Our target was a histidine kinase-like protein from Evansella cellulosilytica, or possibly one domain of it. The site spanned several helices, a loop between helices and the very start of the chain, and it mixed charged, polar and hydrophobic side chains.

Here is the target sequence: MLPFKKKIVEASNSVVHFLECHEDNFIDLWEKSILLHDGDIHQQKVRENGYKMYDLVKRALRNTISEGEMKQLAEKVAKERMEAEINIGEFVYNNNVGRSIVVSYVFQSGLSRNDLQLIIDKVNTYFDHFCFLVVSEYTSLKENEKC

And here is the starting design, a 94-residue minibinder: GKVEELKEYLDELSDEYDWIAEAEEKEKNGEKYLYVSVYPVEKVGDKEEFKEVAKRVAEKLLELGLADEEELKKVEAYYYGGNISLVIILKLPN

Predicted structure:
Amino acid sequence: MLPFKKKIVEASNSVVHFLECHEDNFIDLWEKSILLHDGDIHQQKVRENGYKMYDLVKRALRNTISEGEMKQLAEKVAKERMEAEINIGEFVYNNNVGRSIVVSYVFQSGLSRNDLQLIIDKVNTYFDHFCFLVVSEYTSLKENEKC
Amino acid sequence: GKVEELKEYLDELSDEYDWIAEAEEKEKNGEKYLYVSVYPVEKVGDKEEFKEVAKRVAEKLLELGLADEEELKKVEAYYYGGNISLVIILKLPN
Repeated sequence: MLPFKKKIVEASNSVVHFLECHEDNFIDLWEKSILLHDGDIHQQKVRENGYKMYDLVKRALRNTISEGEMKQLAEKVAKERMEAEINIGEFVYNNNVGRSIVVSYVFQSGLSRNDLQLIIDKVNTYFDHFCFLVVSEYTSLKENEKC
Repeated sequence: GKVEELKEYLDELSDEYDWIAEAEEKEKNGEKYLYVSVYPVEKVGDKEEFKEVAKRVAEKLLELGLADEEELKKVEAYYYGGNISLVIILKLPN
């Protein structure tokens, strides 16, 4: 592999390592910043969802999530929110809170300017894609419910 | 072994295109998996080049016996906003 391509792979790995070192800080900040349902006091379940989201970001940066897996996860998330009668806008908001924190960590990870642009694009593409899949599935479930 | 042969092939393949092809072994719950990925050097890569790289990766997996036709038929490329990539997850013998 050409040296500049190895550097791209190394940049992704460096960011993933930085994210791993800040996992607990991420969860604490994310939990404080998200929208919670009125009466939802199951803090452990909220934190578990945060850890899962953070793990998915790390896997996305390492190219270890297949499209089939993404679709299956999005279906599960959409169905859970539909069955719980949760406004899907809450998911969008909470997902974007996660993105904002991850982006701030990428900027803190010590990458060069060119590597930052590449990694930020990967992070945004992942969050945008997963959000699209979840909202699309939720919308499909709503349409079928009306029939 | 066959996985090392694949990794060497993917390294060379990655030098021929503006794409990165790589493989990584991972263990989960005592089972071995092979993660094979193809992704662009830049945000948006040449779609025709991607098809060629993905085809060569699939053919090599078949040649080495690391995947069969049924496993490869289930594979979907990631696509969003003109960004294309591929991740194939294969179970290895323990």

Every structure and every change in binding came from computation, not from experiment. A script chose the edits, making each on the best design so far, which I'll call the template.

## Trial 1: Lys43→Leu

Lys43, in a binder loop, rested against the target's Asp121. The Lys43→Leu substitution was predicted to reduce affinity, so the template stayed. Leucine still touched Asp121, and the binder's Tyr78 picked up the target's Glu67, but a positive charge probably suited this acidic neighbour better.

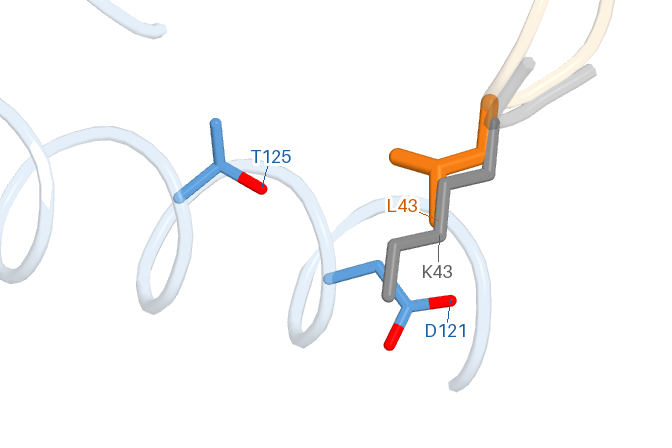
Lys43→Leu near the target's Asp121 and Thr125, with the old side chain gray, the new one orange and target residues blue. The close-ups each come from a single predicted structure, whose polar contacts are dashed; the description keeps to bonds found in a majority of the models.

## Trial 2: Glu24→Gln

Glu24, on the binder's first strand, only grazed the target's Arg62. Judged against the template, Glu24→Gln conferred greatly improved predicted binding, and it was carried forward. Glutamine hydrogen-bonded to both the backbone and side chain of Arg62, while the binder's Glu22 gained a salt bridge to that arginine. An amide can donate a hydrogen bond to a backbone carbonyl, which a carboxylate cannot, and that may have been the advantage.

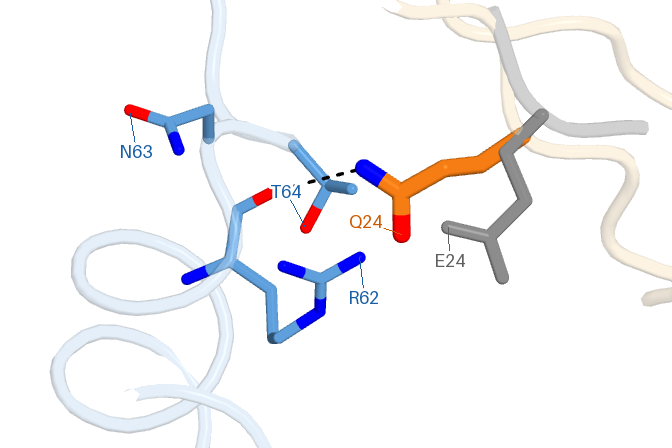
Glu24→Gln with the target's Arg62, Asn63 and Thr64.

## Trial 3: Ile20→Val

On the same strand, Ile20 lay against the target's Lys5 and Ile8. The Ile20→Val form was expected to grip less tightly, and it was dropped. Valine kept Lys5 but lost Ile8, apparently too short to reach that hydrophobic partner.

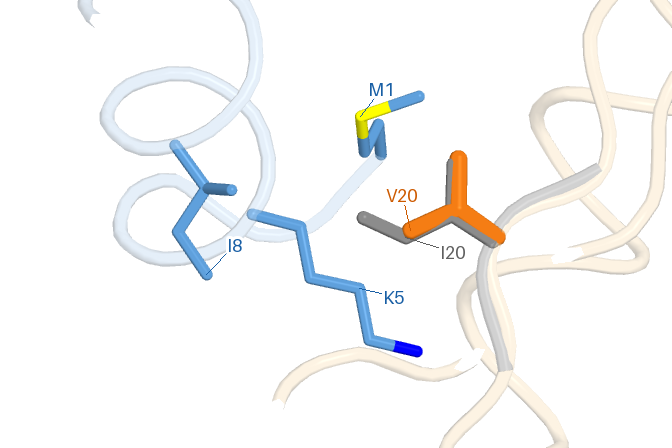
Ile20→Val with the target's Met1, Lys5 and Ile8.

## Trial 4: Ile89→Thr

Ile89, on the binder's fourth strand, pressed against the target's Ser66. The substitution enhanced predicted affinity, and Thr89 joined the template. Threonine hardly reached Ser66, so no new contact explained the gain. Perhaps a smaller, more polar side chain sat more comfortably beside the serine.

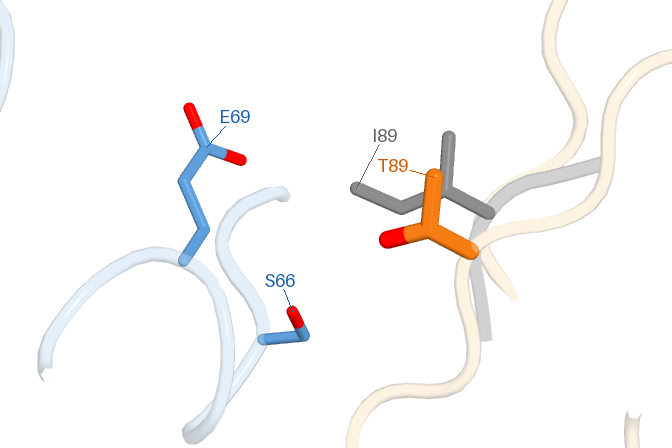
Ile89→Thr with the target's Ser66 and Glu69.

## Trial 5: Gln24→Ile

The binder's Gln24 was hydrogen-bonded to the backbone of the target's Arg62. Against the template, Gln24→Ile gave diminished binding in the prediction, so glutamine stayed. Isoleucine leaned on the target's Thr64 instead, and the binder's Val87 lost its own contact there. Since neither glutamate nor isoleucine matched glutamine, the backbone hydrogen bond was probably what counted.

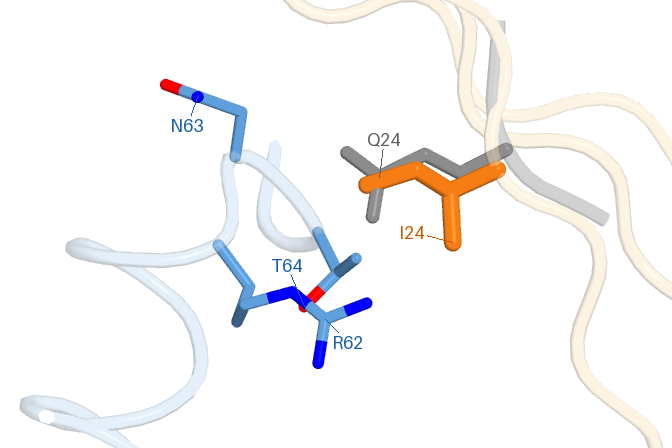
Gln24→Ile with the target's Arg62, Asn63 and Thr64.

## Trial 6: Tyr35→Gln

Tyr35, on the binder's second strand, sat against the target's Thr64. The Tyr35→Gln form was predicted to grip far less tightly, and it was set aside. Glutamine kept that contact and even hydrogen-bonded to the Thr64 backbone. Elsewhere, though, the binder's Ile20 lost the target's Ile8, and its Val87 lost Asn63. The ring may have helped seat the whole sheet, which an extra hydrogen bond could not replace.

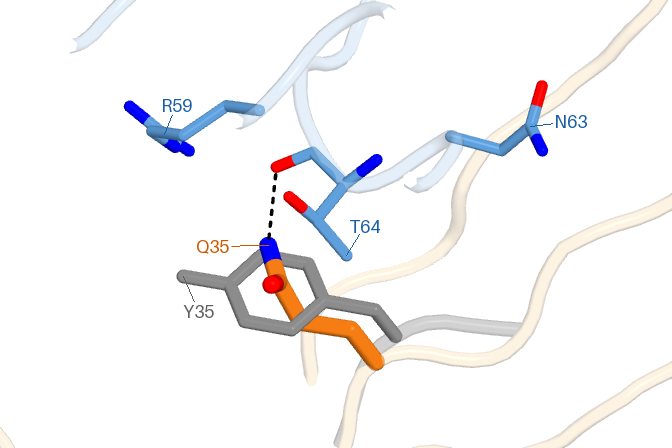
Tyr35→Gln with the target's Arg59, Asn63 and Thr64.

## Trial 7: Tyr17→Ser

Tyr17, in a binder loop, hydrogen-bonded through its backbone to the target's Lys5. The substitution was essentially neutral for computed affinity, and the template was unchanged. Serine made the same bond, presumably because a backbone contact had little need of the ring.

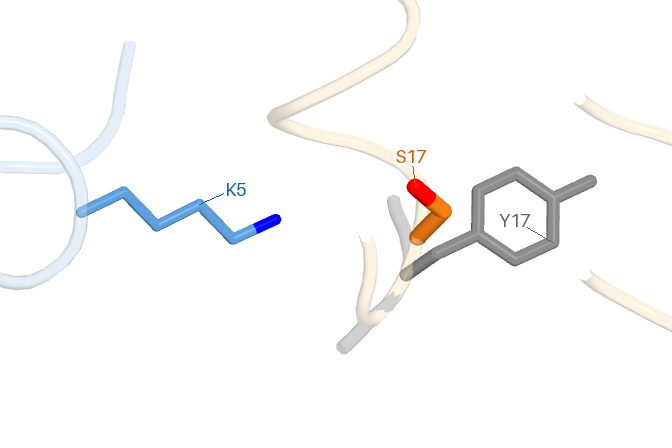
Tyr17→Ser with the target's Lys5.

## Trial 8: Ala77→Pro

Ala77, in another binder loop, just brushed the target's Glu67. Relative to the template, Ala77→Pro conferred no real change in predicted binding, and it was not kept. Proline made equally faint contact, and the loop seemed to tolerate its rigidity.

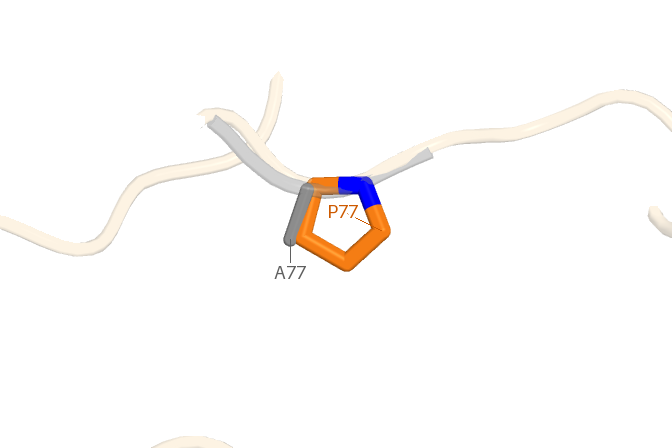
Ala77→Pro, with no target residue close enough to be drawn.

## Trial 9: Val87→Ile

Val87, on the binder's fourth strand, nestled against the target's loop at Asn63, Thr64, Ile65 and Ser66. The Val87→Ile form was modelled as gripping much less tightly, so valine remained. Isoleucine lost Thr64 while keeping the rest. The fit was probably too snug for even one more carbon.

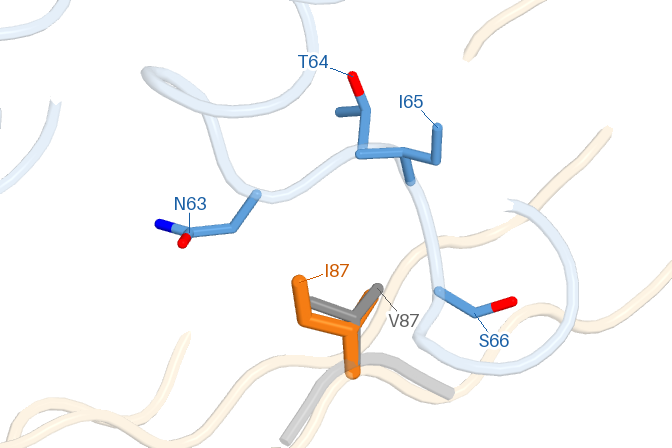
Val87→Ile with the target's Asn63, Thr64, Ile65 and Ser66.

## Trial 10: Tyr79→Glu

Tyr79, on the binder's third strand, skimmed the target's His129. The substitution left predicted affinity about the same, and the template stood. Glutamate made no lasting contact with the target, which suggested the ring had contributed little.

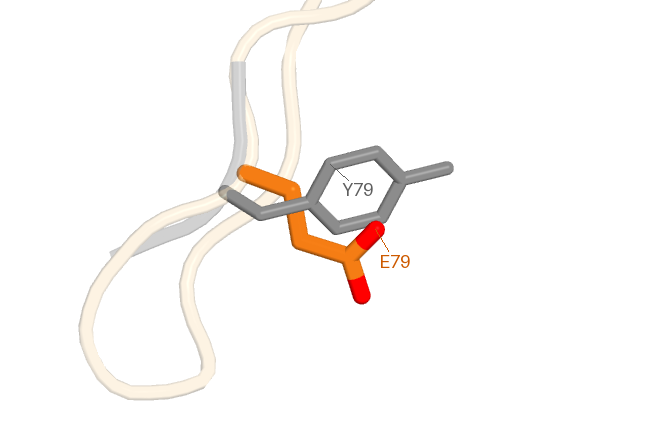
Tyr79→Glu, with no target residue near enough to be shown.

## Trial 11: Tyr39→Arg

Tyr39, on the binder's second strand, lay against the target's Asn63. Compared with the template, Tyr39→Arg gave sharply diminished predicted binding, and it was discarded. The variant could not be placed reliably on the target, so its contacts were unknown. A flexible positive side chain may have been a poor stand-in for a flat ring, especially with the target's Lys122 nearby.

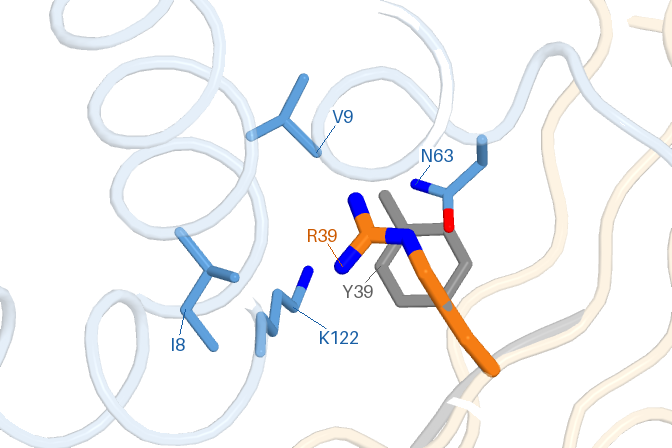
Tyr39→Arg laid onto the template's pose, with the target's Ile8, Val9, Asn63 and Lys122.

## Trial 12: Asp15→Lys

Asp15, on the binder's first helix, touched the target's Met1 and Leu2 and hydrogen-bonded to their backbone. The Asp15→Lys form was expected to hold on far less tightly, so aspartate stayed. No dependable binding arrangement emerged. Lysine cannot accept hydrogen bonds from backbone amides, and its charge probably conflicted with the target's lysine-rich opening stretch.

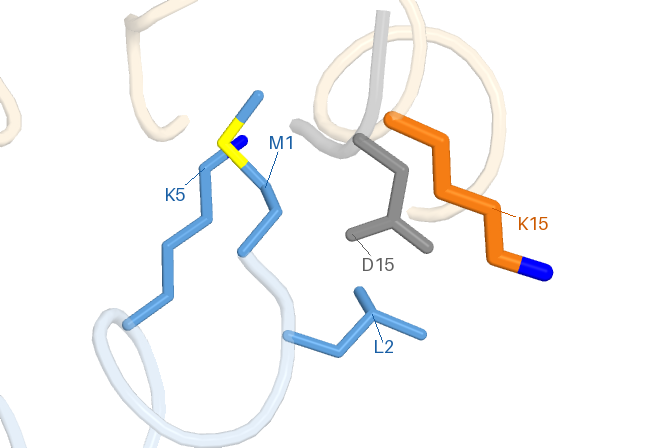
Asp15→Lys with the target's Met1, Leu2 and Lys5.

## Trial 13: Ala21→Asp

Ala21, on the binder's first strand, made only glancing contact with the target's Met1. The substitution greatly reduced predicted affinity, and it went no further. The variant's position on the target was uncertain, and so faint an original contact did not explain the loss. Aspartate is generally poor in strands, so it may have disturbed the binder's own fold.

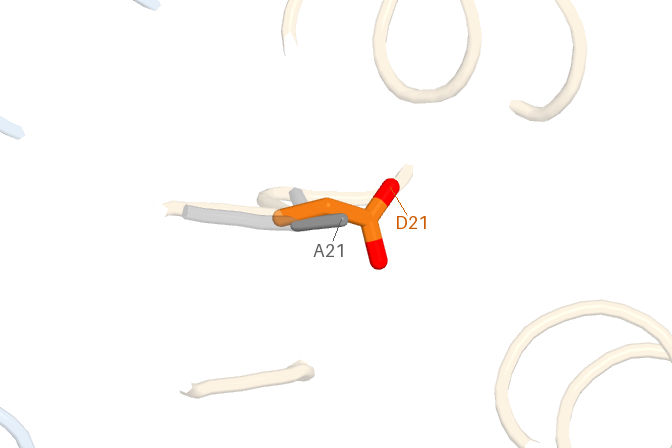
Ala21→Asp laid onto the template's pose, with no target residue close enough to be drawn.

## Trial 14: Ile20→Ala

The binder's Ile20 still met the target's Lys5 and Ile8. Judged against the template, Ile20→Ala conferred much weaker computed binding, and isoleucine was retained. Alanine kept no consistent contact with the target. Together with valine, this suggested that the shorter the side chain here, the more packing was lost.

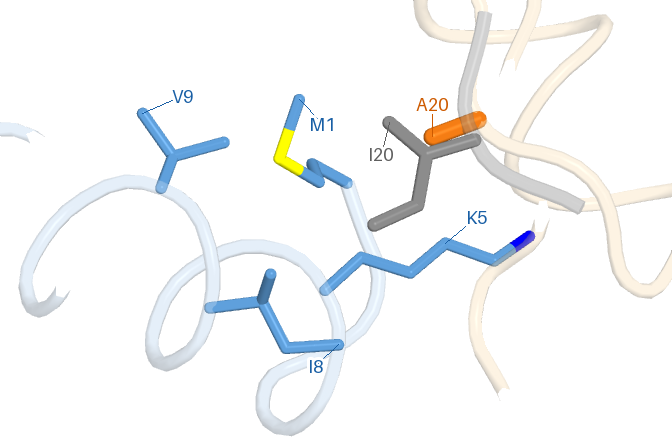
Ile20→Ala with the target's Met1, Lys5, Ile8 and Val9.

## Trial 15: Tyr78→Met

Tyr78, on the binder's third strand, rested on the target's Thr125 and His129. The Tyr78→Met form was predicted to grip more tightly, and it became the template. Methionine changed partners, settling against the target's Ser66, Glu67 and Met70. Its flexible, nonpolar chain probably fitted a patch that the rigid ring could not.

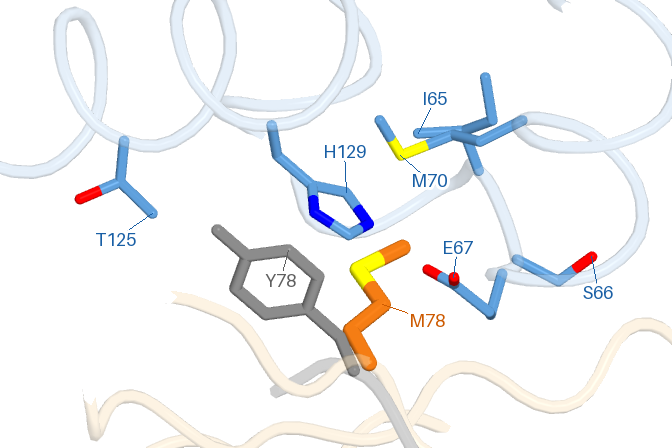
Tyr78→Met with the target's Ile65, Ser66, Glu67, Met70, Thr125 and His129.

## Trial 16: Ala54→Ser

Ala54, on the binder's second helix, had no regular contact with the target. The substitution was about neutral for predicted affinity, and it was not adopted. Serine also stayed clear of the target. The binder's Asn83 gained a hydrogen bond to the target's Thr125, but with no evident benefit.

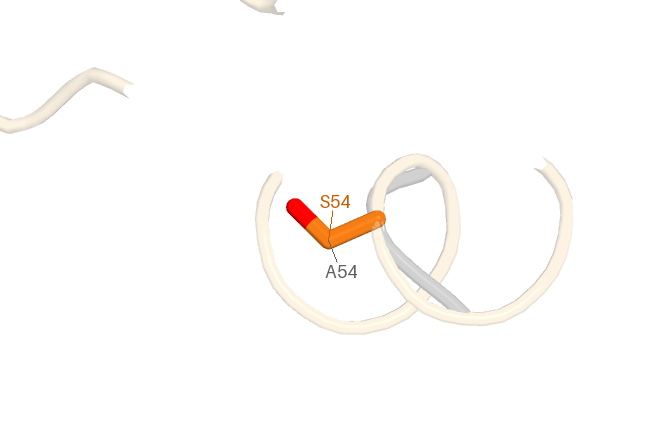
Ala54→Ser, with no target residue near enough to appear.

## The resulting design

The best design overall came from trial 15 and carried Glu24→Gln/Tyr78→Met/Ile89→Thr. Its predicted binding was far better than that of the start, and its interface was modelled with confidence.

Here is its sequence: GKVEELKEYLDELSDEYDWIAEAQEKEKNGEKYLYVSVYPVEKVGDKEEFKEVAKRVAEKLLELGLADEEELKKVEAMYYGGNISLVITLKLPN

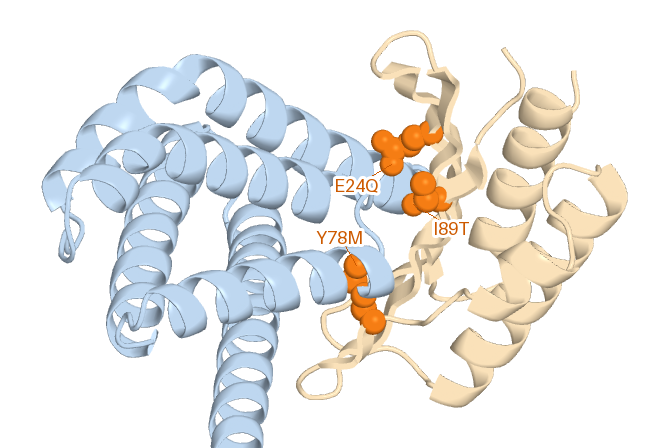
The whole final complex, with the target pale blue, the binder pale orange and the side chains that differ from the start as orange spheres.

So what did this target want from a binder? Near the start of the target's chain, the predictions favored Asp15 accepting hydrogen bonds from the backbone, and a hydrophobic residue with the reach of Ile20 against Lys5 and Ile8. The backbone of the binder's Ser14, Tyr17 and Trp19 also held the target's Lys5.

Along the target's loop, they favored an amide at binder position 24 for the Arg62 backbone, aromatic rings at 35 and 39 against Thr64 and Asn63, a compact valine at 87 and a small polar residue at 89. Beyond it, they preferred flexible methionine at 78, reaching the target's Met70, and lysine over leucine at 43. The binder's Glu76 formed a salt bridge with the target's Lys71, and its Tyr80 lay on Asp128, His129 and Phe132, though neither was tested.

Binder positions 17, 54, 77 and 79 tolerated the edits tried. The predictions argued against shrinking position 20, enlarging 87, giving up the ring at 35, putting a positive charge at 15 or 39, and placing aspartate at 21.